The target is coenzyme PQQ synthesis protein D (PqqD) from Pseudonocardiaceae.

Target sequence: MILRLHPEVSTVDTEEAMVLVDQRSGRSWQLNRTGAVLLRTMLAGHSTEEVANQLSHWCAVPRDQAVADVDELINRLRVAGLLTRA

Starting nanobody, numbered sequentially along the chain: QVQLVESGGGLVQAGGSLRLSCAASRRALLKDYIAWFRQAPGKEREFVAKINNRSGSTTYGDSVKGRFTISRDNAEYLVYLQMDSLKPEDTAVYYCAAIEVYRSGTIGIETFYWGQGTQVTVSS

Every structure and outcome here comes from a computer model, and none has been measured.

## Candidate 1: position 109

In the nanobody's CDR3 loop, I109 packs against the target's W29. What does I109->S do?

Prediction: Binding is much weaker, and the starting design remains the parent. The model finds no reliable pose, perhaps because small, polar serine cannot replace isoleucine's nonpolar surface.

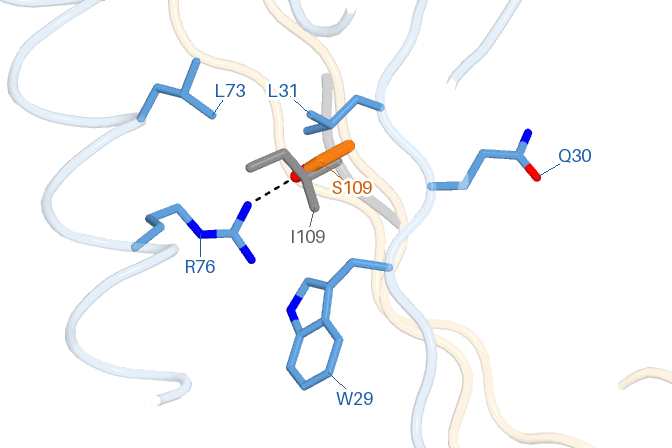
I109->S near target W29, L31 and L73, with the old side chain gray, the new one orange and target residues blue. Here and below, any dashes link polar atoms that lie close in one sampled model; a bond that most other predictions lack is treated as absent in the text.

## Candidate 2: position 109

How does I109->Y fare at the same contact with target W29?

Prediction: This candidate also binds much more weakly and is dropped. Tyrosine touches target W29, L31, L73 and R76, and the nanobody's Y113 gains a hydrogen bond to R27. These contacts do not explain the loss, though the site may favor isoleucine's shape.

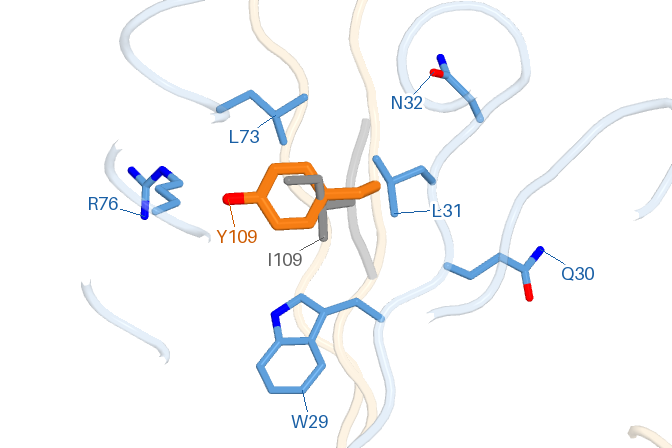
I109->Y among target W29, L31, L73 and R76.

## Candidate 3: positions 108 and 112

CDR3 residues G108 and F112 hydrogen-bond through their backbones to target N32 and S28, respectively. What follows from G108->I with F112->E?

Prediction: The pair gives much weaker binding and is discarded. No convincing pose emerges, and either change could be responsible.

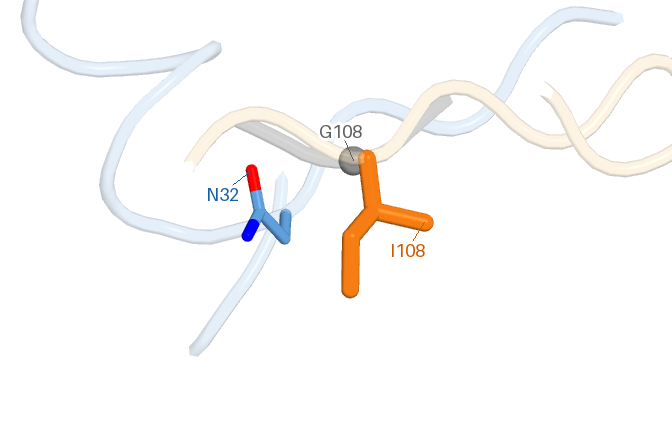
G108->I beside target N32.

## Candidate 4: positions 106 and 112

T106 in CDR3 rests on target T34 and C59 and bonds to N32 through its backbone, while F112 pairs with S28. What about T106->M with F112->Y?

Prediction: The candidate binds more tightly and becomes the parent. Both positions keep their partners. Methionine may fill the nonpolar surface near C59 better, but neither change can be credited separately.

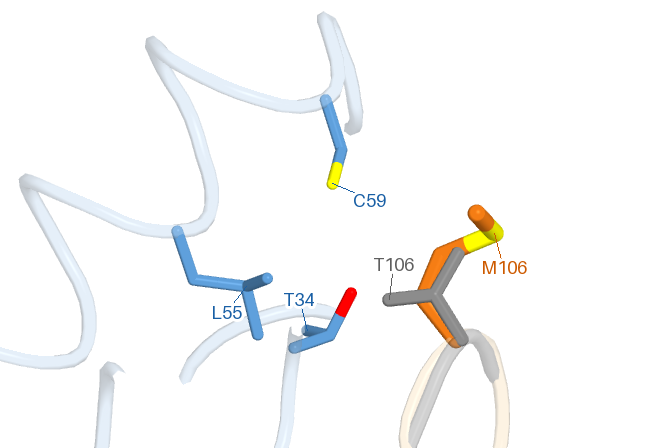
T106->M near target T34, L55 and C59.

## Candidate 5: positions 102 and 112

Y102 in CDR3 lies against target E72 and R76 and hydrogen-bonds to E72. Y112 pairs with the backbone of S28. How do Y102->E and Y112->F fare together?

Prediction: Binding weakens, so the parent stays. E102 forms a salt bridge with R76 but loses E72, while F112 keeps the backbone bond. Placing an acid near E72 may be costly, although the change at 112 could also contribute.

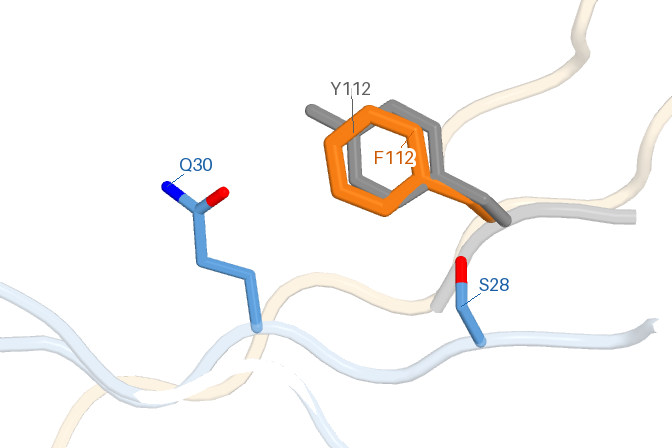
Y112->F beside target S28 and Q30.

## Candidate 6: positions 30 and 108

The nanobody's L30, in CDR1, has no lasting target contact, and G108 bonds to target N32. What happens with L30->S and G108->S?

Prediction: Binding is about the same, and neither change is kept. S30 still makes no stable contact, while S108 retains the backbone bonding and packs on N32. The nanobody's M106 gains contacts with target V61 and D69, but S104 loses its hydrogen bond to D69, so gains and losses may cancel.

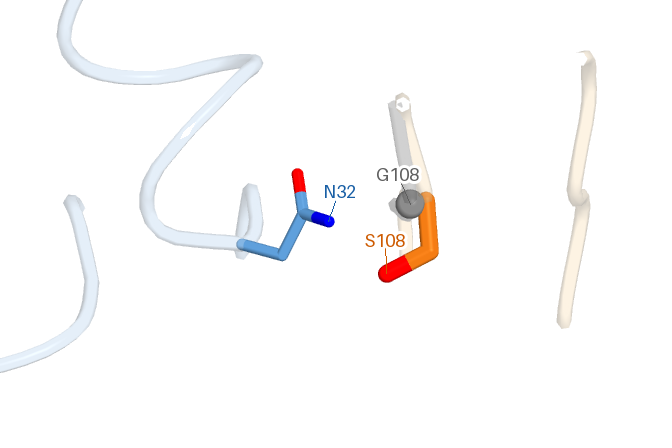
G108->S beside target N32.

## Candidate 7: position 108

G108 holds target N32 through its backbone. What does G108->I do alone?

Prediction: Binding hardly shifts, and the parent stands. Isoleucine preserves the bonding and adds packing on N32, so there seems to be room for a side chain. F112->E is therefore the likelier cause of candidate 3's loss, although the parent differed.

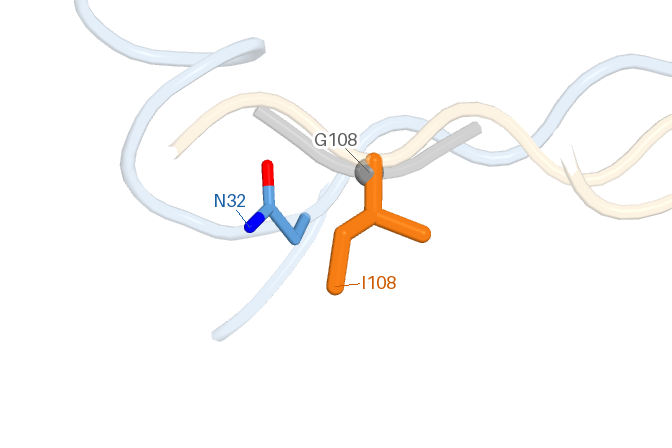
G108->I next to target N32.

## Candidate 8: position 107

I107 in CDR3 sits among the target's helix residues G35, L38, D69 and L73. How does I107->M compare?

Prediction: The nanobody binds more weakly, and I107 stays. Methionine touches the same residues, so the contacts offer no explanation. A branched, less flexible side chain may suit this pocket better.

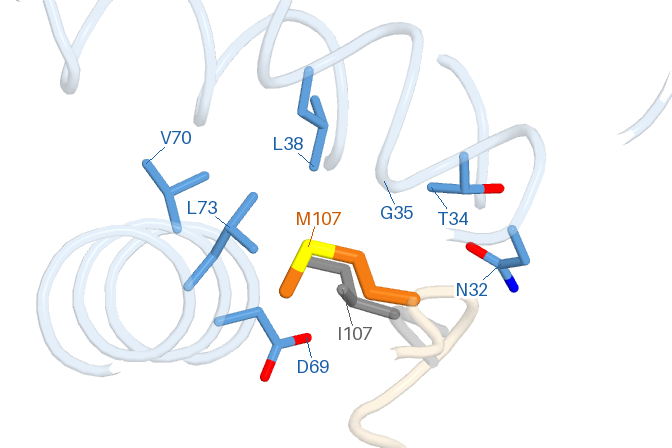
I107->M among target G35, L38, D69 and L73.

## Candidate 9: position 105

G105 in CDR3 only grazes target D69. What is the effect of G105->V?

Prediction: Binding tightens, making this the new parent. Valine packs on target Q65, and neighboring M106 now reaches L55, V61 and A66, although Y102 loses its hydrogen bond to E72. Valine may both add surface and steady the loop, seating methionine against nonpolar residues.

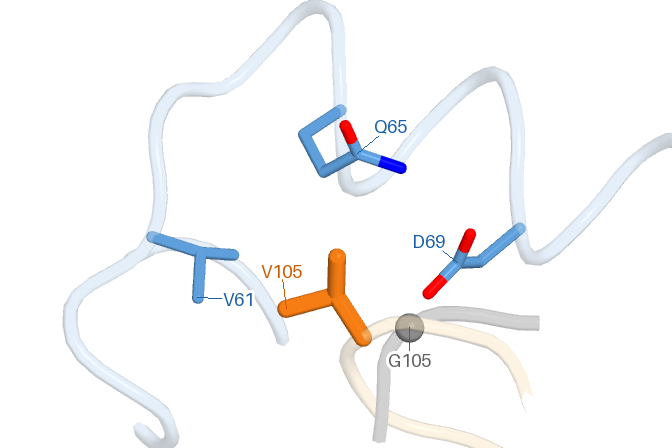
G105->V near target V61, Q65 and D69.

## Candidate 10: position 112

Y112 pairs with the target strand at S28, backbone to backbone. What does Y112->I do?

Prediction: Much weaker binding results, and the change is rejected. The model cannot place the nanobody with confidence. Although the bond belongs to the backbone, an aromatic side chain may help hold this stretch in position.

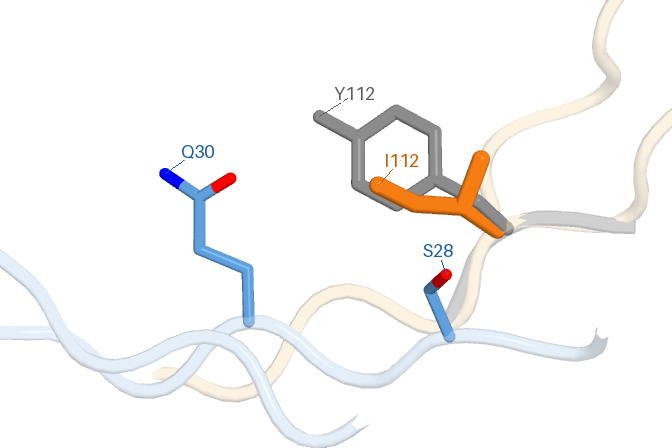
Y112->I beside target S28 and Q30.

## Candidate 11: position 104

S104 in CDR3 hydrogen-bonds to target D69. How does S104->N fare?

Prediction: It binds more weakly, leaving the parent in place. Asparagine keeps the bond and packs on D69, and the nanobody's V105 adds a backbone bond to that residue. The extra contacts do not account for the loss; the smaller serine may simply fit better.

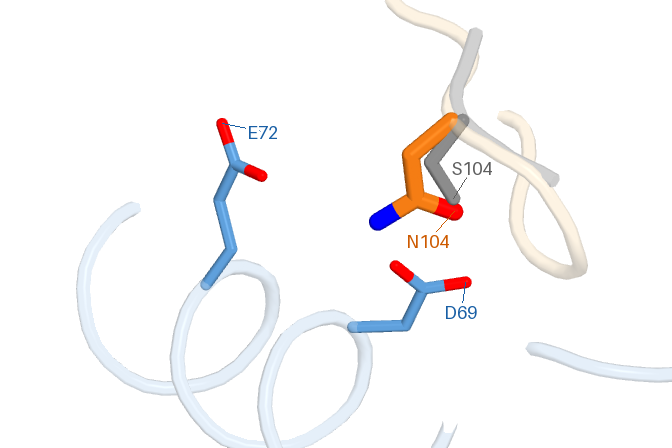
S104->N near target D69 and E72.

## Candidate 12: position 110

E110 in CDR3 makes a backbone pairing with target Q30. What comes of E110->L?

Prediction: Binding is essentially unchanged, and E110 is retained. Leucine keeps the pairing and packs on Q30, suggesting that the negative charge is dispensable.

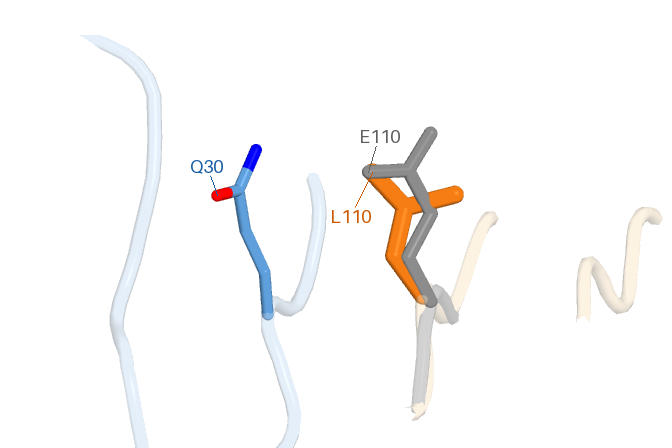
E110->L beside target Q30.

## Candidate 13: positions 107 and 111

I107 occupies the pocket by target L38 and L73, while T111, also in CDR3, packs on and hydrogen-bonds to W29. What about I107->H with T111->Y?

Prediction: The candidate binds far more weakly and is set aside. It has no dependable pose. Polar histidine may suit the pocket poorly, or tyrosine may crowd W29, but the effects cannot be separated.

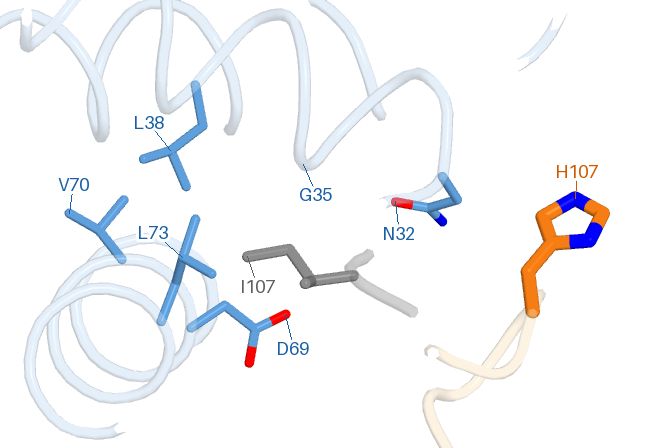
I107->H, laid onto the parent's pose, among target G35, L38, D69 and L73.

## Candidate 14: position 102

Y102 now rests on target E72 and R76. What does Y102->T do?

Prediction: Binding is much weaker, so tyrosine stays. Threonine packs on and hydrogen-bonds to R76 but no longer reaches E72. The nanobody's I109 gains contact with R76, while M106 loses A66. In this parent, the broad ring may help seat the loop.

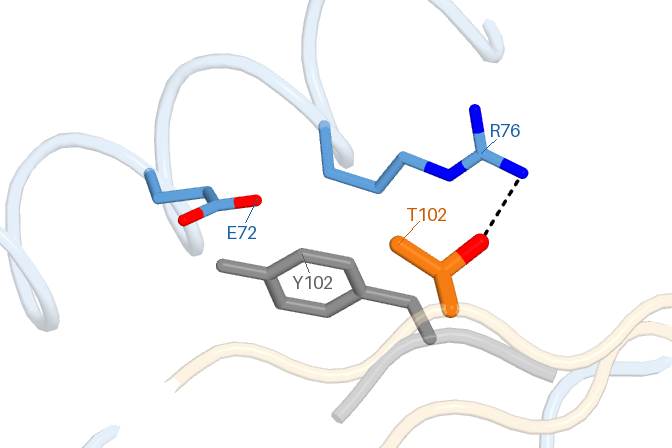
Y102->T near target E72 and R76.

## Candidate 15: positions 102 and 108

Y102 covers target E72 and R76, and G108 bonds to N32. How does Y102->G combine with G108->R?

Prediction: Together they bind far more weakly, and neither is kept. Glycine scarcely reaches E72 or R76, while arginine keeps the bonding to N32 and packs against it. The nanobody's E100 gains a salt bridge with R76, but M106 loses packing on A66 and D69, and I109 loses L73. The missing ring is a plausible cause, though arginine may share the blame.

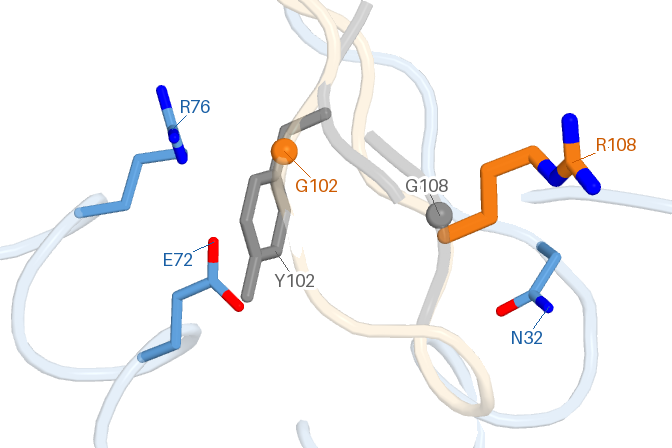
G108->R and Y102->G with target N32, E72 and R76.

## Candidate 16: position 113

Y113, at the end of CDR3, leans on target R27. What is the effect of Y113->D?

Prediction: The nanobody binds more tightly, and this becomes the parent. Aspartate keeps the packing and adds a salt bridge with R27. That charge pairing probably outweighs two drawbacks: the nanobody's positive K31 now lies near R27, and I109 loses contact with W29.

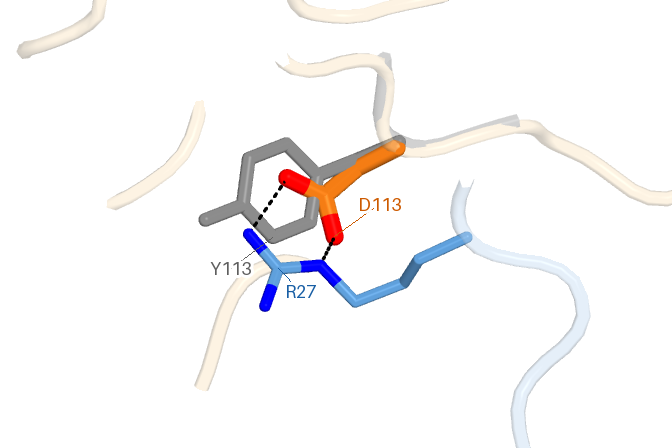
Y113->D beside target R27.

## Candidate 17: position 107

I107 contacts target G35, L38, D69 and L73. How does I107->L compare?

Prediction: There is little difference in binding, and the parent is retained. Leucine touches only D69 and L73, and M106 loses its backbone bond to D69. A branched, nonpolar side chain appears sufficient even with fewer contacts.

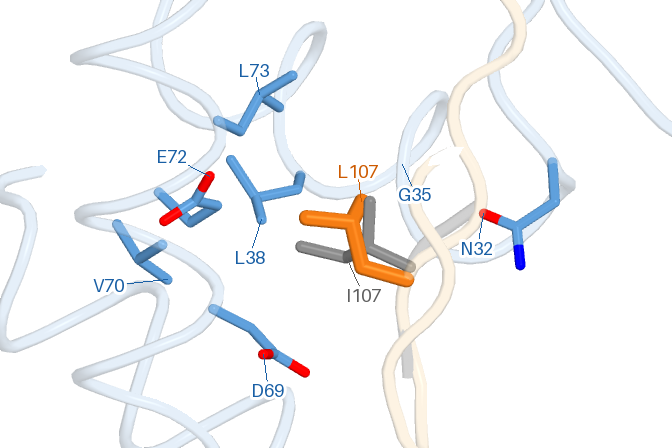
I107->L among target G35, L38, D69 and L73.

## Candidate 18: positions 110 and 112

E110 and Y112 pair with the backbone of target Q30 and S28. What follows from E110->R with Y112->E?

Prediction: Binding becomes far weaker, and both changes are dropped. No trustworthy pose is found. This fits the earlier losses whenever position 112 lacked an aromatic ring, although arginine at 110 is untested alone.

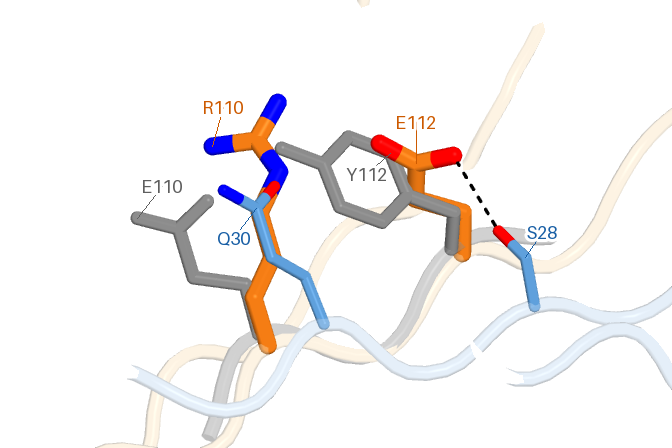
E110->R and Y112->E beside target S28 and Q30.

## Candidate 19: positions 102 and 108

Y102 lies on target E72 and R76, and G108 bonds to N32. What happens with Y102->T and G108->I?

Prediction: The candidate binds about as tightly as the parent, which stays. T102 touches only R76, while I108 keeps the bonding and packs on N32. The nanobody's V105 gains a backbone bond to target D69, and M106 loses one to T34. The contrast with candidate 14 is not explained by these contacts; I108 or the parent's D113 may compensate.

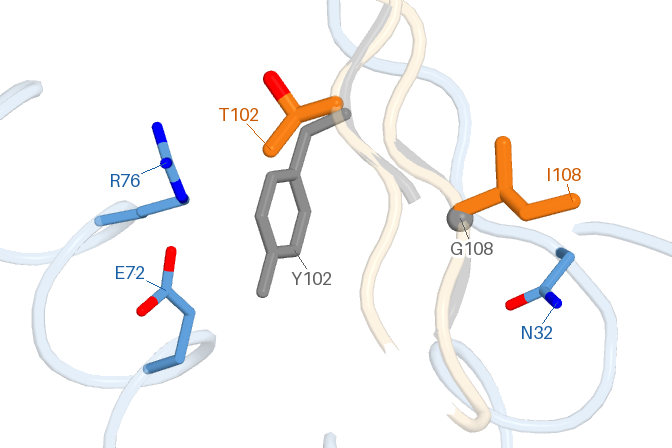
G108->I and Y102->T with target N32, E72 and R76.

## What this target wants from a binder

The best design is candidate 16, which carries G105->V, T106->M, F112->Y and Y113->D. It has a confidently modelled interface and is predicted to bind much more tightly than the starting nanobody.

Final sequence: QVQLVESGGGLVQAGGSLRLSCAASRRALLKDYIAWFRQAPGKEREFVAKINNRSGSTTYGDSVKGRFTISRDNAEYLVYLQMDSLKPEDTAVYYCAAIEVYRSVMIGIETYDWGQGTQVTVSS

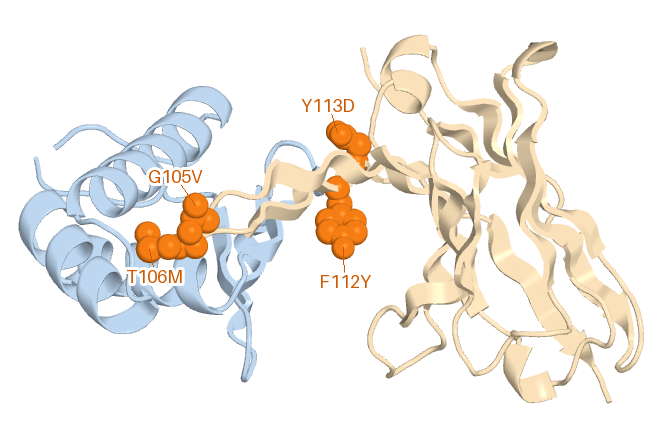
The final complex, with the target pale blue, the nanobody pale orange and side chains that differ from the start as orange spheres.

CDR3 carries the interface. Against the target's helices, the predictions favor nonpolar side chains: valine at 105 on Q65, methionine at 106 by L55, C59, V61 and A66, isoleucine or leucine at 107, and isoleucine at 109 by L31 and L73. Serine is preferred at 104 for bonding to D69. Tyrosine is the safest choice at 102, over E72 and R76, though its value depends on the rest of the design.

Along the target's strand and adjoining loop, nanobody positions 108, 110 and 112 bond through their backbones to N32, Q30 and S28. The first two tolerate some substitution, whereas 112 appears to need an aromatic ring. T111 and framework W114 add hydrogen bonds to target W29 and S28, and aspartate is favored at 113, opposite R27.

The predictions argue against serine or tyrosine at 109, methionine at 107, asparagine at 104 and a nonaromatic residue at 112. Added contacts alone are a poor guide, since several candidates gain them and are still predicted to bind more weakly.